User: The target is the cobalamin biosynthesis protein CbiX from Desulfovibrionales.

Target sequence: MKKTGMIVLGHGSRRREAARQFEEMVRRVAGSLPQVVVVPAFFSLGQPDLPTQVQILESHGCGRIVIMPYFLYNGVHIEKDIPALLAELERRYPHLDFVLQPTLENDPAMERLVLERLQDAITL

Starting nanobody, numbered sequentially along the chain: EVQLVESGGGVVQPGRSLRLSCAASGFTFSISAMHWVRQAPGKGLEWIGNISPGGNAQYNPSLKSLVTISRDDSTNTLYLQMNSLRAEDTAIYYCAKSDFFVAGPAGIIFLDYWGKGTLVTVSS

Predicted structure:
């Protein structure tokens, strides 16, 4: 039975405050998932990047890595860049099982949040 | 060299409160997330919670109502306030840190630097 590590993968930002807010969100999520390790990674702008977090999780005994892309849209990163990077990681770590989760695009929970926010603004 | 020294332990009566301290040195405390972990006699390690560099704390849900974690970056000191202590809170209490992102109970495997602990005994 392989231990699962989970990576919440964000685009990143040159702004330190935005990166910090993303990390704090991941910290809160990790606190609600006591059976699995959850860590952030940055695809483009920030550290650690995805390969670095994969290496860290592997070196700490994870054999299955779930990647959740924290993206609102299935753009070039989702359709091309992330799959290409994942293929390279699979070649580098043939003993790891990689699972790529869907993005937030068209997620009903995100749509419900948007509706809730707009409804609240009508009643203020 | 990273050093973490816990203090404030001792014998306390049930229902009382106790504040533990962790004096930190050998690293930049103000940018480090810090953790409290405990180990009851004959039991495994139990993650109590952490506090981020920004001062946001997160707790093991089973302990959330009983503990408060705080930090003082001007004195490089981490604190654990425990209220309404019970016999089952008898344990060695450790402060800990890592060079990696660590959050939630599963993140305990990444904690690389540990203090020697301070014993808290809750006894009539």
């Amino acid at each position: 039975m392989k231990k699962t590590g989970m990576i919440v993968l964000g685009h990143g930002s040159r702004r330190r405050e935005a990166a910090r807010q993303f990390e704090e969100m991941v910290r809160r999520v990790a606190g609600s998932l006591p059976q699995v390790v959850v860590v952030p990674a940055f695809f483009s702008l920030g550290q650690p990047d995805l390969p670095t977090q994969v290496q860290i999780l592997e070196s700490h005994g994870c054999g299955r890595i779930v990647i959740m892309p924290y993206f609102l849209y299935n753009g070039v990163h989702i359709e091309k860049d992330i799959p290409a990077l994942l293929a390279e990681l699979e070649r580098r770590y043939p003993h790891l099982d990689f699972v790529l989760q869907p993005t937030l695009e068209n997620d009903p929970a995100m749509e419900r949040l948007v509706l809730e926010r707009l409804q609240d603004a009508i009643t203020l | 060299e990273v050093q973490l020294v816990e203090s404030g332990g001792g014998v306390v009566q049930p229902g009382r409160s106790l504040r533990l301290s962790c004096a930190a040195s050998g690293f930049t405390f103000s940018i480090s997330a810090m953790h409290w972990v405990r180990q009851a006699p004959g039991k495994g390690l139990e993650w109590i919670g952490n506090i981020s560099p920004g001062g946001n704390a997160q707790y093991n849900p089973s302990l959330k109502s009983l503990v408060t974690i705080s930090r003082d970056d001007s004195t490089n000191t981490l604190y654990l306030q425990m209220n309404s202590l019970r016999a089952e809170d008898t344990a060695i209490y450790y402060c800990a840190k890592s060079d990696f992102f660590v959050a939630g109970p599963a993140g305990i495997i990444f904690l690389d630097y540990w203090g020697k602990g301070t014993l808290v005994t809750v006894s009539s």

Expert: All structures and binding effects discussed here are computed predictions rather than measurements.

User: Gain, loss or no change from F to Y at position 110, in the binder's CDR3 loop?

Expert: A predicted loss. Tyrosine adds a hydroxyl to the ring, but neither the starting design nor this variant has a reliable placement on the target, so contacts cannot explain it. The starting design remains the parent, the best design so far.

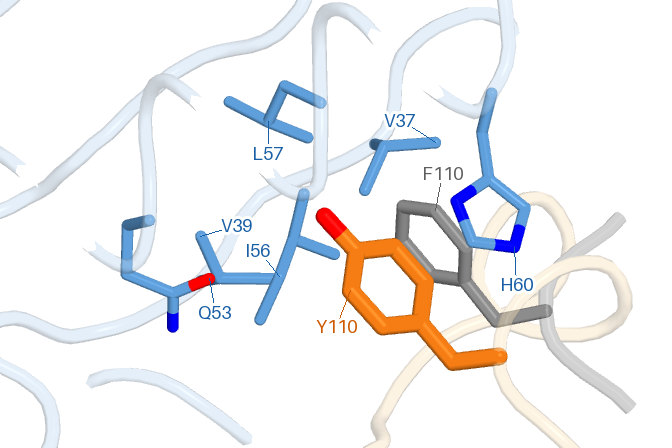
F to Y at binder position 110, with the old side chain gray, the new one orange, and target residues including V37, I56 and H60 blue. Throughout, dashed lines are the polar contacts of just the one model drawn; the discussion ignores those that don't recur across predictions.

User: Would you keep or drop the variant with P to E at position 105, also in CDR3?

Expert: Drop it; predicted binding suffers. A rigid proline gives way to a flexible, negatively charged residue, but both binding modes are uncertain and the cause stays open.

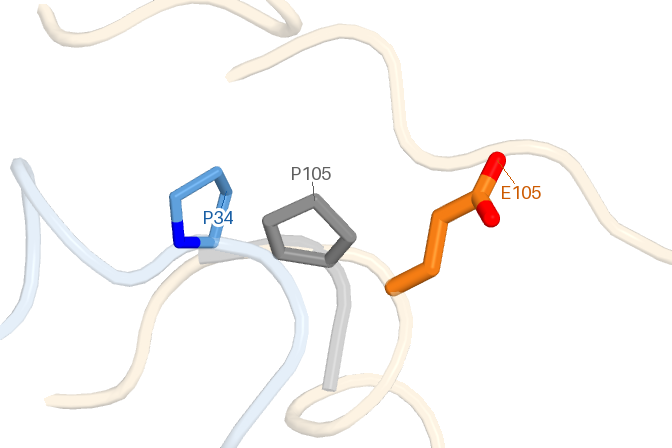
P to E at position 105 near target P34, with the old binder laid onto the new pose.

User: Does F to L at position 101, in CDR3, make this a better binder?

Expert: No, a worse one in the predictions. Leucine stays hydrophobic but gives up the aromatic ring. Again, there is no dependable complex to interpret.

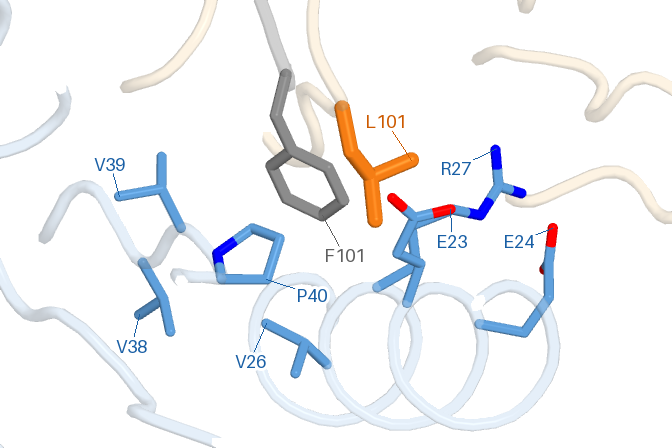
F to L at position 101, with target residues including V26, R27 and P40.

User: Is A to D at position 33, in CDR1, a gain, a loss or no change?

Expert: A large predicted gain. Where the parent has no settled placement, this variant docks convincingly, with binder D33 forming a salt bridge to target R27. Alanine's methyl cannot pair with a positive arginine, so the new carboxylate plausibly anchors the binder. This variant becomes the parent.

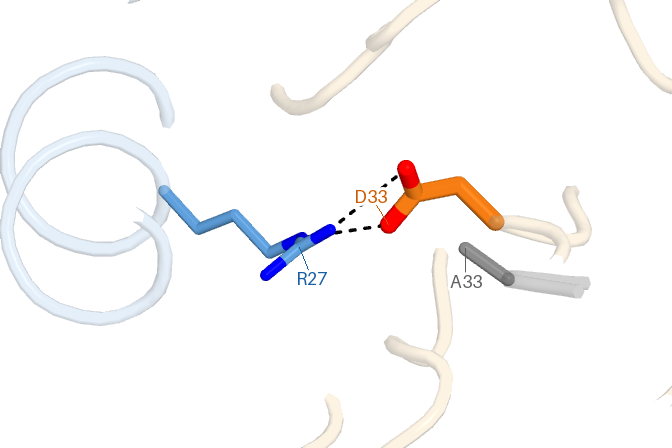
A to D at position 33, beside target R27.

User: Would you keep or drop A to G at position 106, in CDR3?

Expert: Drop it; modelled binding suffers badly. Binder A106 rests against target V36 and V37, whereas the glycine variant has no clear binding mode. Removing the methyl probably costs that hydrophobic contact and may also loosen the loop.

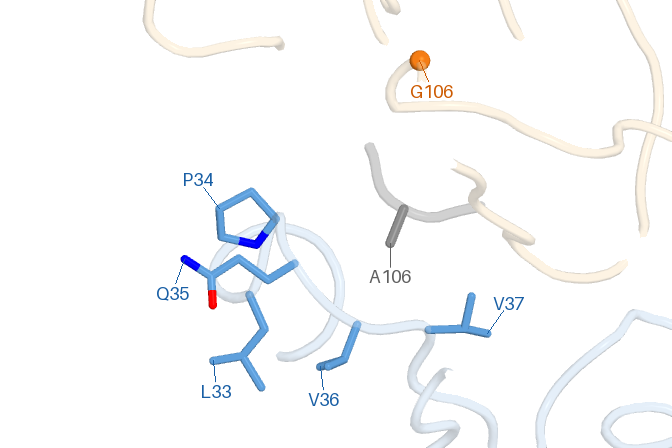
A to G at position 106 near target V36 and V37, with the variant laid onto the parent's pose.

User: Does F to Y at position 101 improve the binder?

Expert: No, it is predicted to be far worse. In the parent, F101 nestles among target E23, V26, R27, V39 and P40. With tyrosine, the placement becomes unreliable. The site may lack the room or the hydrogen-bond partner that a buried hydroxyl needs.

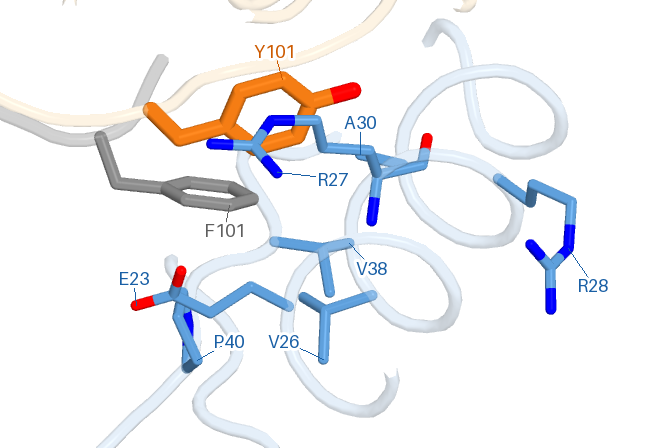
F to Y at position 101 near target E23, V26, R27 and P40, with the variant laid onto the parent's pose.

User: Gain, loss or no change from F to L at position 110?

Expert: A computed gain. Phenylalanine touches target V37, I56, L57 and H60, while leucine keeps only V37 and H60. Elsewhere, binder D112 comes against target H60, and binder N56 loses its hydrogen bond to target E24. The smaller side chain may let the loop seat more comfortably, though the contacts alone do not establish why. The new parent carries D33 and L110.

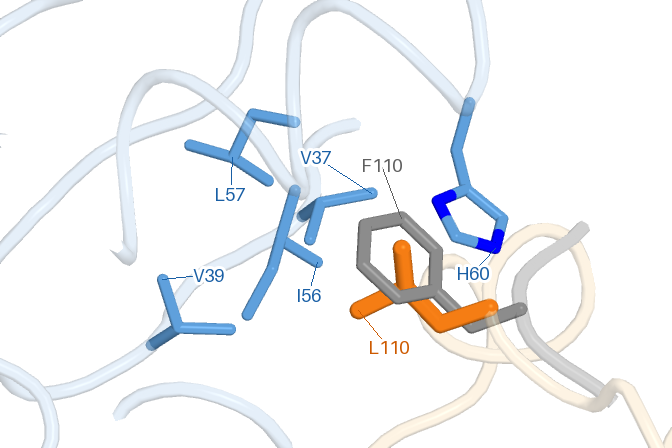
F to L at position 110, with target V37, I56, L57 and H60.

User: Would you keep or drop I to L at position 109, in CDR3?

Expert: Either way; predicted binding hardly shifts. Isoleucine lies against target K3 and V37, and leucine against K3 and H60. These similar hydrophobic side chains seem to trade one contact for another of similar value. The parent stays, with I109.

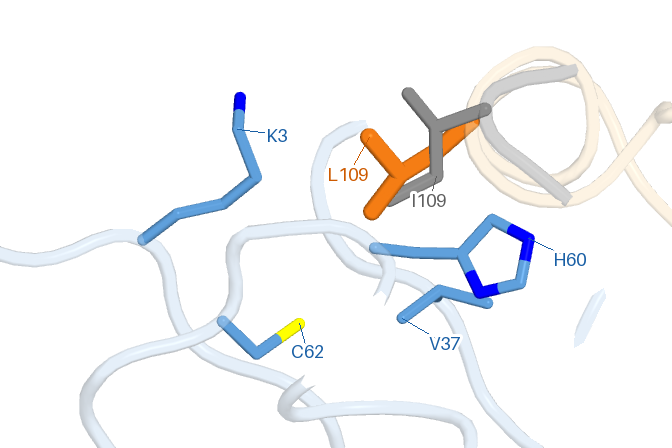
I to L at position 109, with target K3, V37 and H60.

User: Does F to L at position 100, in CDR3, make a better binder?

Expert: No, a worse one as modelled. Both side chains touch target I56, but other contacts shift. Binder I109 leaves target K3, binder L110 leaves target V37, and binder Q58 trades its hydrogen bond to the target's R27 backbone for contact with R28. The ring may help hold the wider interface in position.

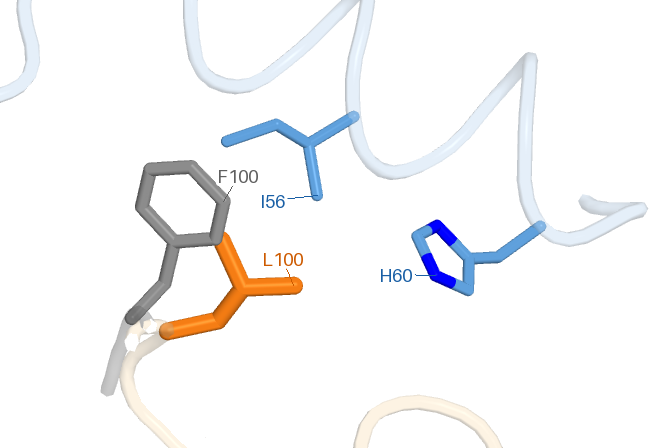
F to L at position 100, with target I56 and H60.

User: Is Q to V at position 58, in CDR2, a gain, a loss or no change?

Expert: A predicted loss. Glutamine hydrogen-bonds to the backbone of target R27, while valine, with no polar side-chain group, only leans on that residue. Binder P105 gains contact with target G31, and binder D112 loses contact with target H60. The missing hydrogen bond is a likely cost.

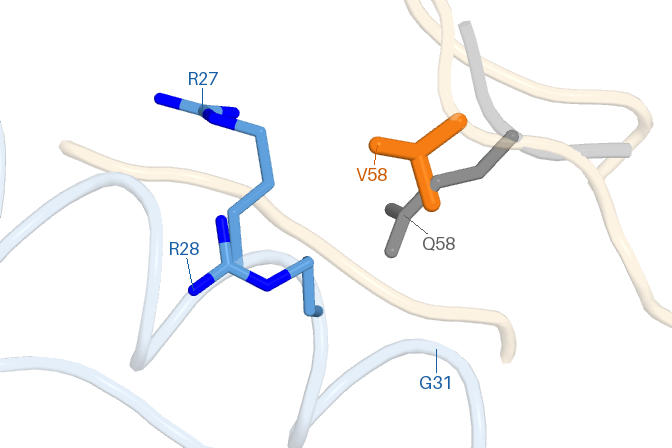
Q to V at position 58, with target R27, R28 and G31.

User: Keep or drop the variant with A to L at position 106?

Expert: Drop it; expected binding falls sharply. Leucine retains alanine's contacts with target V36 and V37 and adds Q35, but binder I109 and D112 no longer rest against target K3 and H60, respectively. The bulk may displace the rest of CDR3. Since glycine also fares poorly, this spot appears sized for a methyl group.

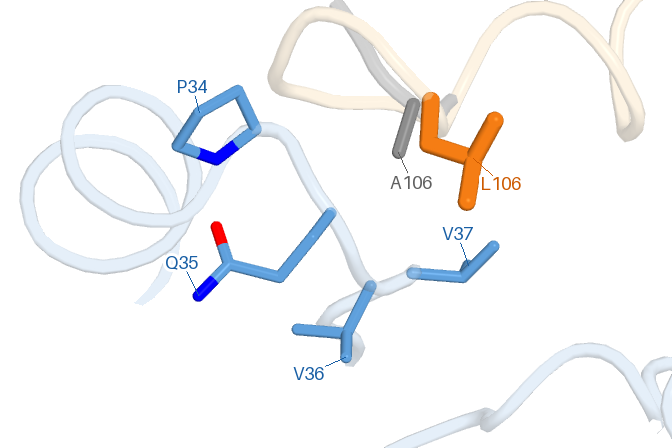
A to L at position 106, with target Q35, V36 and V37.

User: Does I to D at position 109 make this a better binder?

Expert: Yes, it is predicted to. Isoleucine touches target K3 and V37; aspartate gives up V37 but stays against K3 and forms a salt bridge with it. Binder N56 regains its hydrogen bond to target E24 and binder P105 meets target G31, while binder D112 loses its packing against target H60. Since leucine makes little difference here, complementing the lysine's charge is the likely benefit. The parent now carries D33, D109 and L110.

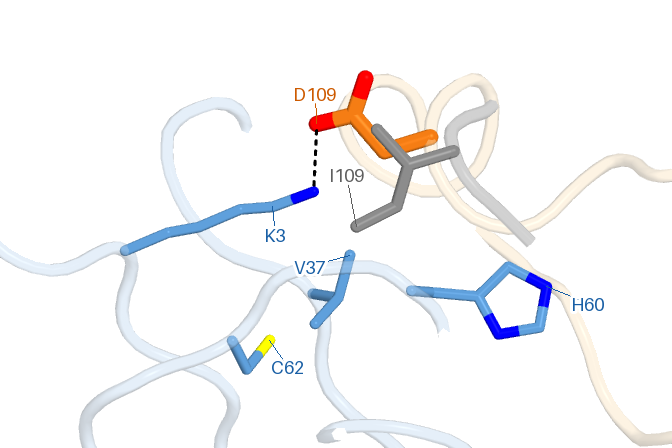
I to D at position 109, with target K3, V37 and H60.

User: Gain, loss or no change from G to A at position 107, in CDR3?

Expert: A computed loss. Both residues only graze target V37, so the contacts do not explain it. Glycine allows backbone angles that alanine disfavors, which might matter in this loop.

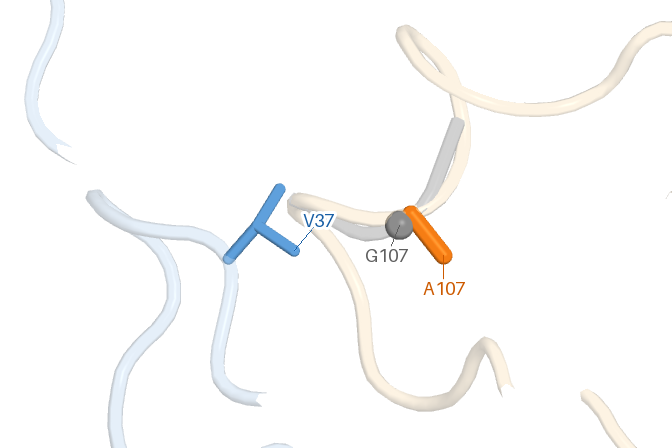
G to A at position 107, near target V37.

User: Would you keep or drop F to P at position 101?

Expert: Drop it; predicted binding is far weaker. Proline keeps target E23 and P40 but loses the ring's contacts with V26, R27 and V39. Binder F100 loses target H60 and gains P48, and binder D33 adds packing against target R27. Binder P105 and D109 lose their packing against target G31 and K3, respectively. Proline probably underfills the site and reshapes the loop.

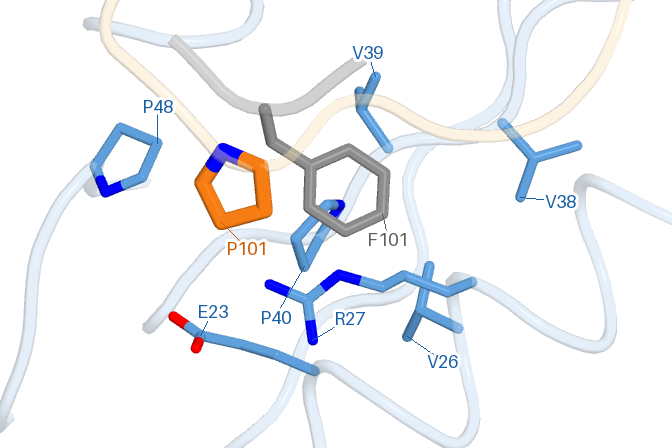
F to P at position 101, with target E23, V26, R27, V39 and P40.

User: Does D to V at position 33 improve the binder?

Expert: No, it makes a far worse one in the predictions. Valine cannot form aspartate's salt bridge to target R27, and the variant has no trustworthy placement. Alanine here leaves the same uncertainty, which suggests that the negative charge is what matters.

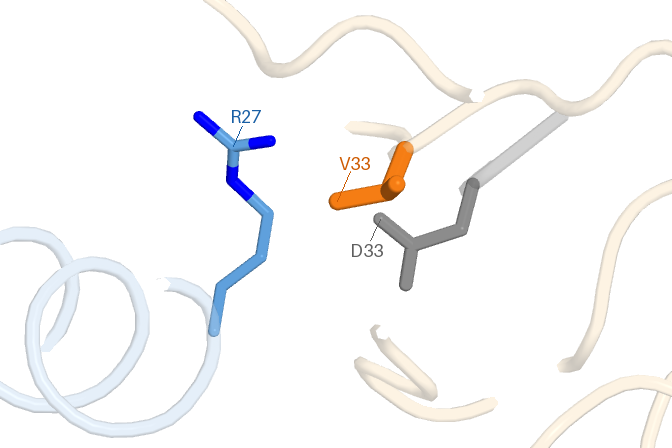
D to V at position 33, beside target R27.

User: Is Q to A at position 58 a gain, a loss or no change?

Expert: A large predicted loss. The hydrogen bond to the target's R27 backbone gives way to a glancing contact, and binder N56 loses its bond to target E24. Valine's milder loss, though on an earlier parent, hints that packing partly compensates for the missing amide and that alanine is too short to supply it.

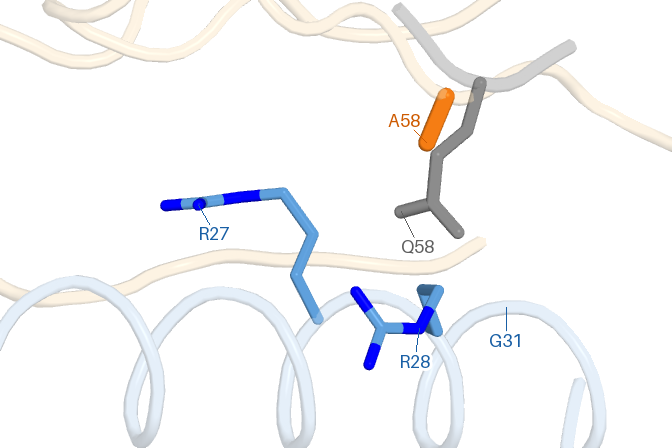
Q to A at position 58, with target R27, R28 and G31.

User: Keep or drop the variant with P to S at position 105?

Expert: Drop it; modelled binding suffers greatly. Proline sits against target G31 and P34, while serine leaves the binding mode unresolved. The ring probably provides both a nonpolar surface and a restrained backbone, which would also fit the earlier loss with glutamate.

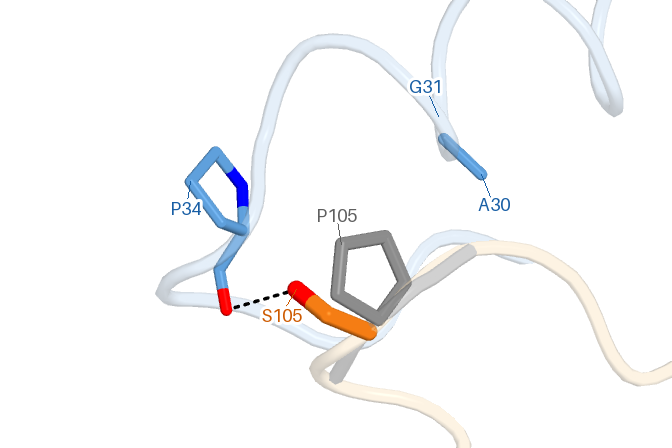
P to S at position 105, with target A30, G31 and P34.

User: Does S to L at position 52, in CDR2, make this a better binder?

Expert: No, predicted binding is much worse. Serine hydrogen-bonds to target E24 and lies against R27, whereas the leucine variant cannot be placed with confidence. Leucine lacks the hydroxyl and may be too bulky for this polar spot.

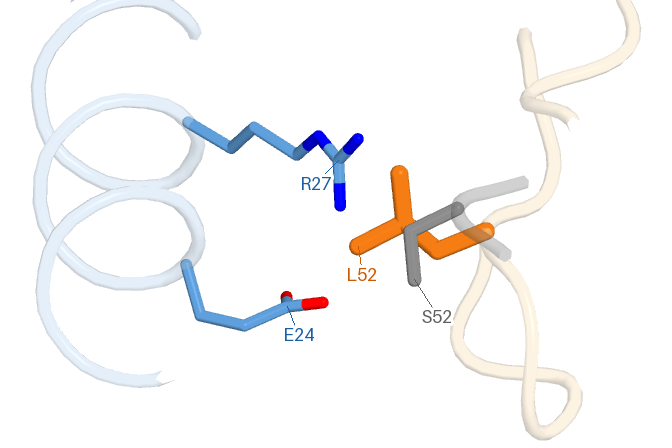
S to L at position 52, with target E24 and R27.

User: Which design is best overall?

Expert: The one with three substitutions: A to D at position 33, I to D at position 109 and F to L at position 110. It is predicted to bind far better than the starting design, with a confidently modelled interface.

Its sequence: EVQLVESGGGVVQPGRSLRLSCAASGFTFSISDMHWVRQAPGKGLEWIGNISPGGNAQYNPSLKSLVTISRDDSTNTLYLQMNSLRAEDTAIYYCAKSDFFVAGPAGIDLLDYWGKGTLVTVSS

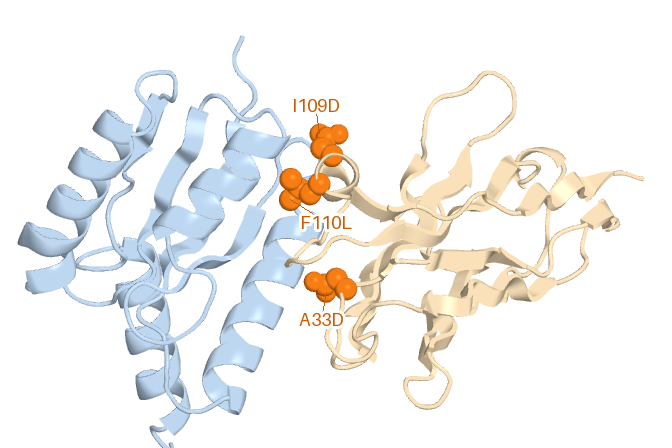
The whole final complex, with the target pale blue, the binder pale orange, and side chains that differ from the start as orange spheres.

User: What does this target want from a binder?

Expert: The predictions favor hydrophobic packing supported by two charge pairs: binder D33 with target R27, and binder D109 with target K3. Along the target helix bearing R27, they favor polar CDR2 side chains, with binder S52 and N56 hydrogen-bonding to target E24, and binder Q58 to the R27 backbone.

In CDR3, they favor phenylalanine at 101 among target E23, V26, R27, V39 and P40, and another at 100 against I56 and H60. Proline at 105 suits target G31 and P34, alanine at 106 suits V36 and V37, and leucine at 110 suits V37 and H60. Glycine is preferred over alanine at 107. Binder A103 touches target R27 and binder D112 hydrogen-bonds to target H60, though no variant tests these positions or binder N56.

The predictions argue against replacing the binder's polar residues at 33, 52 and 58 with nonpolar ones, altering the rings at 100, 101 and 105, or making 106 larger or smaller. Fit appears to matter more than bulk: at both 106 and 110, a bigger side chain reaches more of the target yet gives weaker predicted binding.